# Mutations in a minibinder against the head-to-tail stopper

The target was the head-to-tail stopper.

Target sequence: MTIVATIPTNLLGALHRYNPIAVNAENAPVRTWTPPKDQRGVLFWFQAAAPPGGAGDPEYIKDRSVDRVELYIPPVLIDIDGNAMDDPGAMDVIDLPDRNSLRGVRPGRAGLLQALDDDRIVWNRYEVQGWPRDYTNGFHLWQPGKVIDLERVT

Starting binder sequence: SSIRRVRHLTENVDLVAELDDEEGDLDINITITDEAEADEAFEEVVALFQENEENFIGYSILPKKVDGKYKILVLVLVGEDVDVDLDALN

In silico complex, binder last:
Amino acid sequence: MTIVATIPTNLLGALHRYNPIAVNAENAPVRTWTPPKDQRGVLFWFQAAAPPGGAGDPEYIKDRSVDRVELYIPPVLIDIDGNAMDDPGAMDVIDLPDRNSLRGVRPGRAGLLQALDDDRIVWNRYEVQGWPRDYTNGFHLWQPGKVIDLERVT
Amino acid sequence: SSIRRVRHLTENVDLVAELDDEEGDLDINITITDEAEADEAFEEVVALFQENEENFIGYSILPKKVDGKYKILVLVLVGEDVDVDLDALN
Repeated sequence: MTIVATIPTNLLGALHRYNPIAVNAENAPVRTWTPPKDQRGVLFWFQAAAPPGGAGDPEYIKDRSVDRVELYIPPVLIDIDGNAMDDPGAMDVIDLPDRNSLRGVRPGRAGLLQALDDDRIVWNRYEVQGWPRDYTNGFHLWQPGKVIDLERVT
Repeated sequence: SSIRRVRHLTENVDLVAELDDEEGDLDINITITDEAEADEAFEEVVALFQENEENFIGYSILPKKVDGKYKILVLVLVGEDVDVDLDALN
């Protein structure tokens, strides 16, 4: 008997999309993001965030502010309202909750949304490196999504 | 912070679990050489975390086949007072 398991998408992130054609008042190119980087990004649910190579045989890392993260997203990325989103791409910015700011947060999506409403979340900021790649080396019948490489922005 | 390491070995399964009470993280790395045992372990891991999902802020379960070995990485954002039964993975 074969049982198909699904990968939960119960982790929260925030996205700022890079605007490649933005210009200033003098019609010179500028780098901007939507929403602007000083506002909350578009909130979405994702599968996992892990250090590079960590999914296989990683050395344990206690500091959750590591410089590089592999972000695992489902085949169709969903915002917190249930709407489909385009995948993040190069130059986009993704904010992830600092683990210490989640201390005492009630489990599950409802707890994360309450923490968000209470303005409790401290966001660690990452830049998307390149474009999403397929996750192709699983071994069960679940639907793996994509992997996005992230690098910490100081 | 404190790290508690639990190791449970059978002839085809190597399991390492590390709980960081200070940061509320649970990392489980399972390496399996027998494909049938890997499928069973994966189904048991999913069932365990689904059964207990109200105890976790969030979790992820990643299967990975590497060099003929079957790896299951479980990454958990735990709340306070999480009690995971690691023996159920055997």

All structures and effects on binding described here were computed, not measured.

## Round 1: P63M

The binder's P63, on strand 4, was replaced with methionine. The proline had rested against target F139 and made a backbone hydrogen bond to target Y135. Computed binding went down, so the starting sequence remained the working design. The variant could not be placed reliably on the target, which left its contacts unknown. A long, flexible side chain may have fitted poorly where the compact ring had sat.

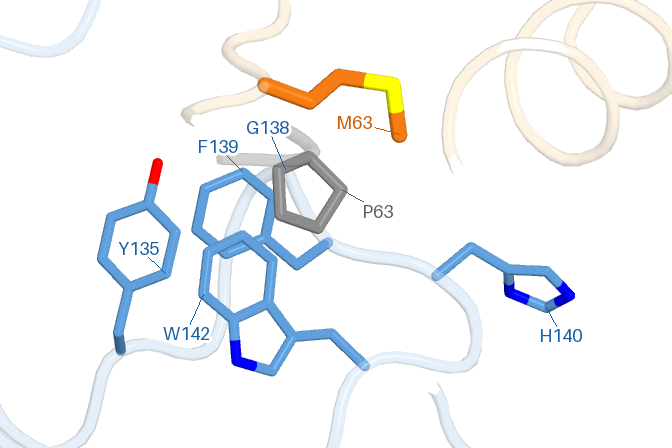
P63M beside target Y135, F139 and W142, with the old side chain in gray, the new one in orange and target residues in blue. Throughout, dashed lines are the polar contacts of just the one model drawn; the text follows the consensus of the predictions, so the two can differ.

## Round 2: F42H/K64E

Two binder residues changed together: F42 on helix 1, which had packed against target H140 and W142, and K64 on strand 4, which had touched target A55 and N137. The predicted loss was large, and the pair was dropped. No dependable model of the complex emerged. Histidine offered less nonpolar surface than phenylalanine and glutamate reversed the lysine's charge, so either could have been responsible.

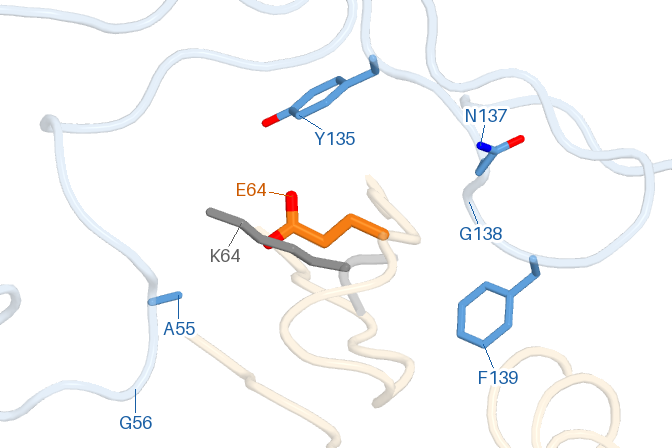
K64E with target A55, Y135, N137 and F139.

## Round 3: P63V

Valine took the place of binder P63, the residue that met target Y135 and F139. The result was a predicted loss, and proline stayed. How this variant would sit on the target was uncertain. Since both a long and a short hydrophobic replacement had fallen behind, the position probably depended on proline's ring shape or its restraint of the backbone.

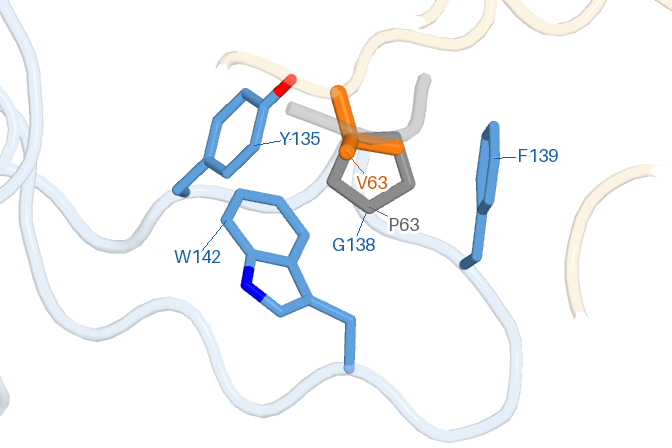
P63V among target Y135, G138, F139 and W142.

## Round 4: D25N/L62F

Binder D25, on strand 3, had formed salt bridges with target R64 and R99, while binder L62, on strand 4, had lain against target A48 and Y72. Changing them to asparagine and phenylalanine, respectively, lowered computed binding, and neither mutation was kept. The modelled complex was too uncertain to interpret. Removing a negative charge beside two arginines was one plausible cause and crowding by the aromatic ring another, but this round could not separate them.

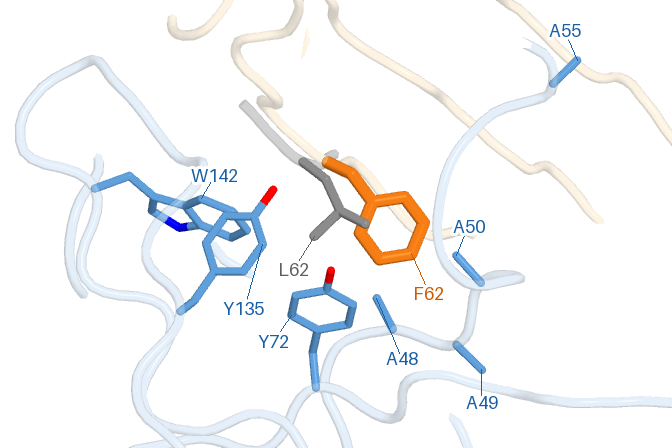
L62F with target A48, Y72, Y135 and W142.

## Round 5: E43D/S60P

This round shortened E43 on the binder's helix 1 and put proline at S60 on its strand 4. The glutamate had contacted target I3 and H140, and the serine target A48. Computed binding fell sharply, leaving the working design as it was. There was no trustworthy bound structure to inspect. Proline lacks a backbone amide hydrogen and may have distorted the strand, although aspartate's shorter reach and weaker preference for helices could also have mattered.

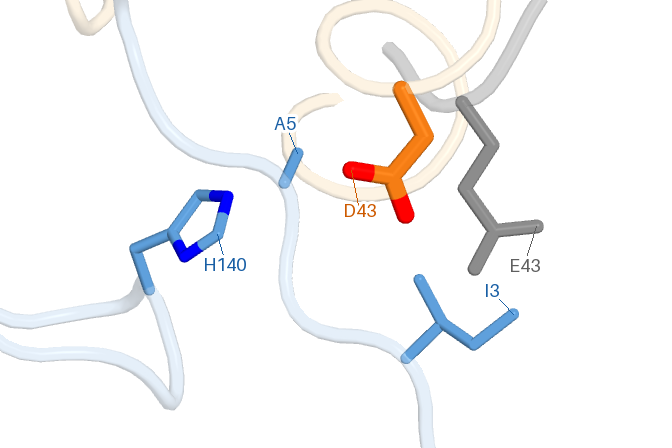
E43D near target I3, A5 and H140.

## Round 6: F42A/E53D

Both mutations lay on the binder's helix 1, where F42 had leaned on target H140 and W142 and E53 had only grazed target P107. Together they brought a large predicted loss and were discarded. The variant's position on the target was unresolved. Removal of the aromatic ring seemed the likelier cause, given how little contact E53 had made, but neither mutation was tested alone.

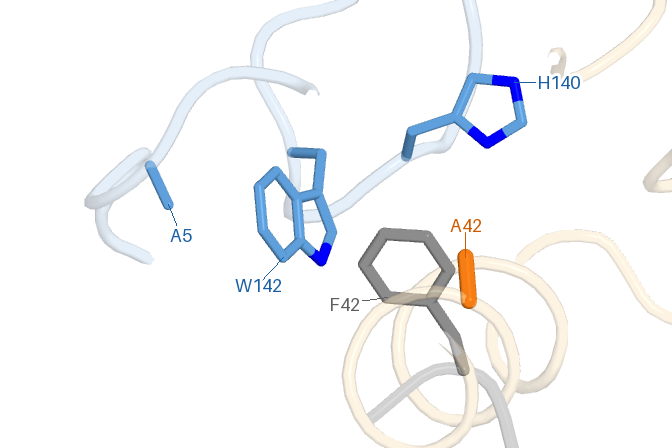
F42A facing target A5, H140 and W142.

## Round 7: D20S

D20, on the binder's strand 2, had made no consistent contact with the target and was changed to serine. Computed binding was essentially unchanged, and the mutation was not adopted. S20 likewise found no lasting partner, which suggested that the position contributed little. Elsewhere, binder Y59 lost its backbone hydrogen bond to target N10 and binder K64 its contact with target A55, at no evident cost.

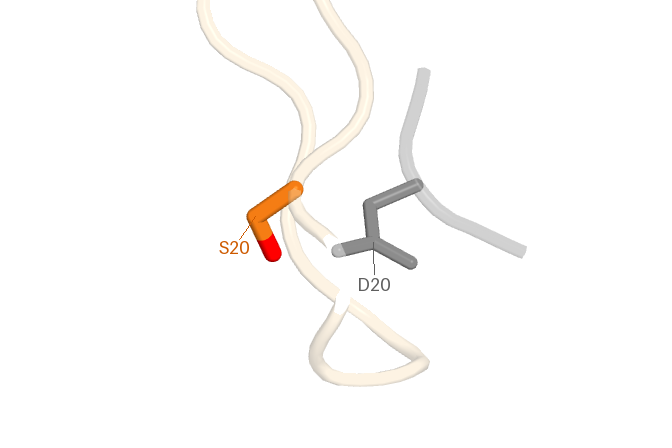
D20S, with the old binder laid onto the new pose and no target residue near enough to be drawn.

## Round 8: F42E

Binder F42, the neighbour of target H140 and W142, was mutated on its own to glutamate. A steep drop in computed binding followed, and phenylalanine was retained. Although no reliable complex was obtained, the loss could this time be assigned to one position. Every variant lacking F42 had fared much worse, whether it carried histidine, alanine or glutamate, consistent with this aromatic patch of the target needing a large nonpolar partner.

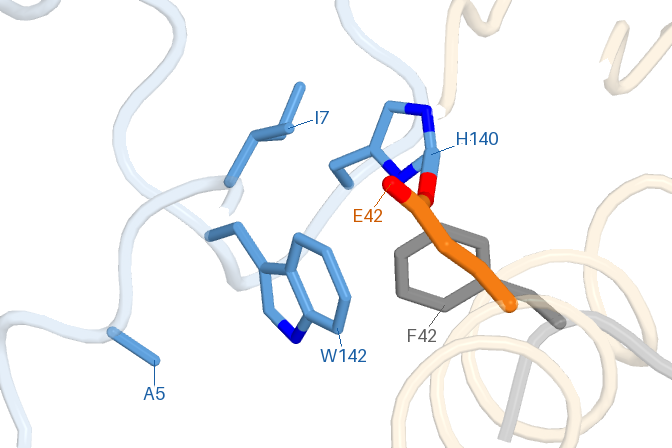
F42E with target A5, I7, H140 and W142.

## Round 9: L77F

On the binder's strand 5, L77 had packed against target R99. Substituting phenylalanine gave neither a clear predicted gain nor a loss, so leucine stayed. F77 lay against the same arginine, apparently doing much the same job. The variant also lacked the salt bridge from binder D27 to target R64, the contact of binder E43 with target H140, and the backbone hydrogen bond between binder I57 and target G108. The contacts did not explain why these losses mattered so little.

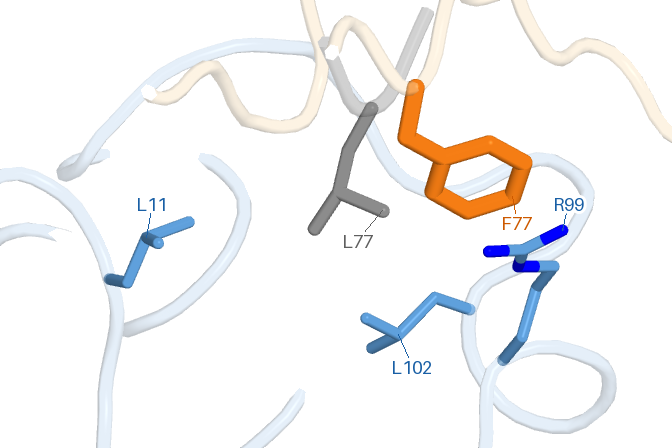
L77F alongside target L11, R99 and L102.

## Round 10: G58E

Glutamate replaced G58 on the binder's strand 4, where the glycine had made only glancing contact with target N10 and L11. Computed binding went up markedly, and G58E entered the working design.

E58 packed against target L11. Binder E23 gained a salt bridge and a backbone hydrogen bond to target R103, and binder D39 came against target L141. Meanwhile, binder D25 and D27 lost their salt bridges to target R64, and binder E43 its contact with target H140. The new side chain probably filled space that glycine had left empty, and it may also have steadied the strand. The scattered changes suggested that the binder had settled differently as a whole. E58 formed no salt bridge in this model, so the gain could not simply be credited to its charge.

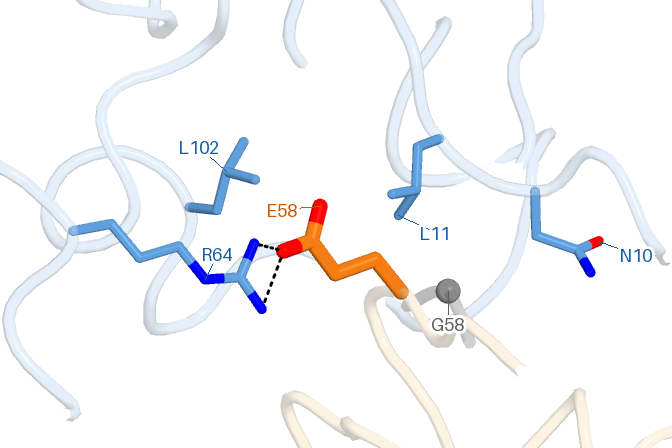
G58E with target N10, L11, R64 and L102.

## Round 11: L62E

In the working design, L62 on strand 4 sat against target Y72 and Y135. Its mutation to glutamate produced a large predicted loss and was not carried forward. The prediction gave no dependable placement for the variant. A carboxylate next to two tyrosine rings would probably have given up water without finding a compensating charge, while also sacrificing the leucine's hydrophobic packing.

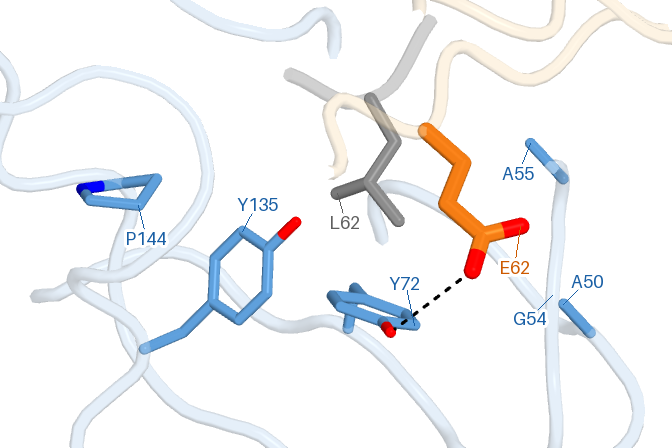
L62E among target A50, Y72, Y135 and P144.

## Round 12: D20T

Binder D20 on strand 2, still without a regular partner on the target, was changed to threonine. Computed binding held roughly level, and the working design kept aspartate. T20 only brushed target K62. Elsewhere, binder E58 formed a salt bridge with target R99, and binder L73 lost contact with target G56. As with serine, the result suggested that position 20 was too peripheral to have much influence.

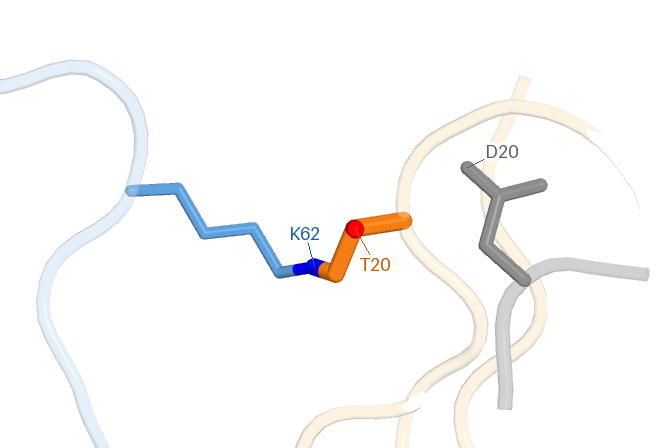
D20T near target K62.

## Round 13: L75D

L75, on the binder's strand 5, had packed against target Y60 and was replaced with aspartate. This gave a predicted gain, and L75D joined G58E in the working design. D75 formed a salt bridge with target R99, as did binder E58, and binder L77 gained contact with target R103. Binder D39 and V46 both lost their packing against target W142. The likely benefit was charge complementarity, with two more acidic side chains now engaging the arginine.

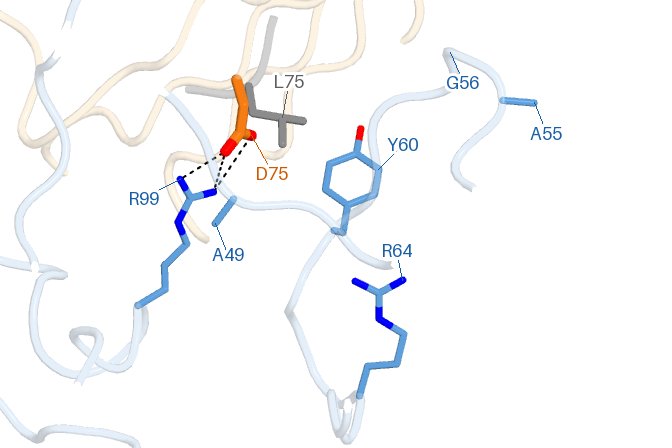
L75D with target G56, Y60, R64 and R99.

## Round 14: V46L/V76A

Two binder valines were mutated: V46 on helix 1, which had rested on target P8, and V76 on strand 5, which had scarcely reached target R99. Computed binding rose, and both mutations were carried forward. L46 kept the contact with target P8 and also reached target W142, whereas A76 remained marginal to the interface. Binder N29 lost a contact with target P58. Fuller hydrophobic packing by the longer leucine was the readiest explanation, but a contribution from V76A could not be excluded.

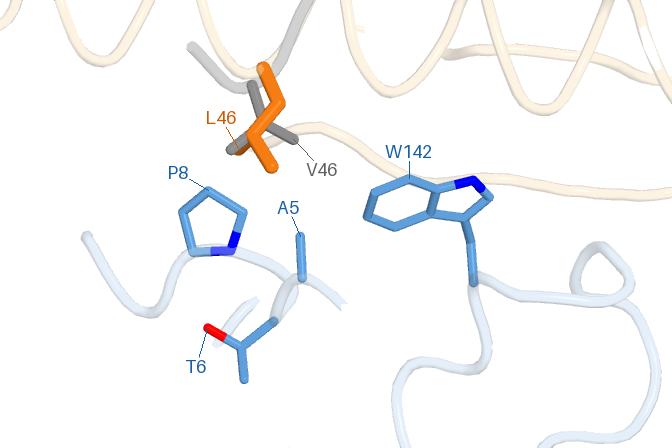
V46L beside target A5, T6, P8 and W142.

## Round 15: D75L

Binder D75 on strand 5, which formed a salt bridge with target R99, was returned to leucine. Computed binding declined, so the aspartate was kept. L75 packed against target I61 and R99 but could not pair with the arginine's charge, and binder I72 lost contact with target F139. Aspartate had now outranked leucine in two backgrounds, supporting the inference that charge pairing was worth more here than nonpolar contact.

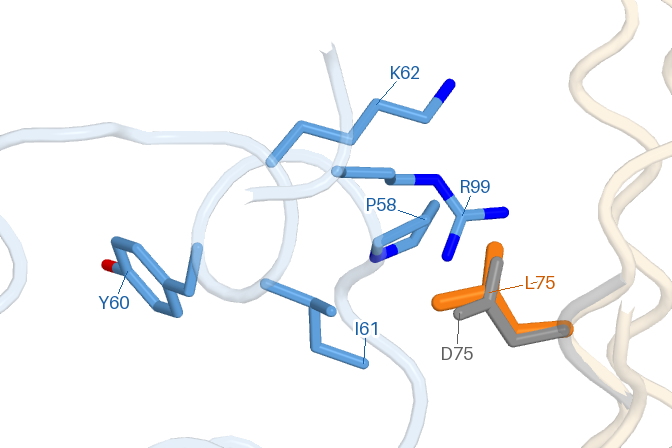
D75L with target Y60, I61, K62 and R99.

## The design carrying V46L/G58E/L75D/V76A

The best design overall was the working design from round 14. Its computed binding was far above that of the starting sequence, and its interface was predicted with confidence.

Final binder sequence: SSIRRVRHLTENVDLVAELDDEEGDLDINITITDEAEADEAFEEVLALFQENEENFIEYSILPKKVDGKYKILVDALVGEDVDVDLDALN

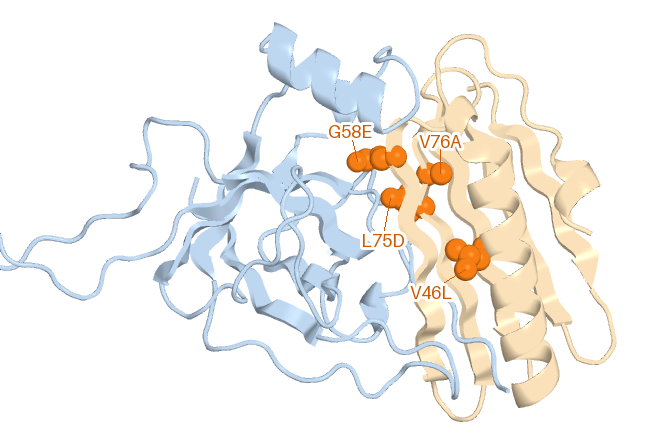
The whole final complex, with the target in pale blue, the binder in pale orange and the side chains that differ from the start as orange spheres.

## What the predictions favored against this target

The predictions favored nonpolar side chains against the target's aromatic residues. Binder position 42 did best as phenylalanine, packed against target I7 and W142, and position 62 as leucine, against target Y72 and Y135. Position 63 did best as proline, which met target I7, F139, W142 and P144 and made a backbone hydrogen bond to target Y135. Leucine at binder position 46 spanned target P8 and W142, although its predicted benefit was seen only together with V76A.

Around target R99 and R103, the predictions favored acidic partners. Binder E58 both covered target L11 and paired with R99, and binder D75 paired with the same arginine. Binder E23 and D25 supplied further salt bridges, though neither was tested alone. Binder position 77 accepted leucine or phenylalanine, and position 20 was indifferent to the small polar residues tried.

The predictions argued against placing glutamate at binder positions 42 or 62, exchanging P63 for methionine or valine, and leaving glycine at 58 or leucine at 75. Smaller residues at 42, proline at 60, phenylalanine at 62 and loss of the charge at 25 were also suspect, but only on the evidence of paired mutations.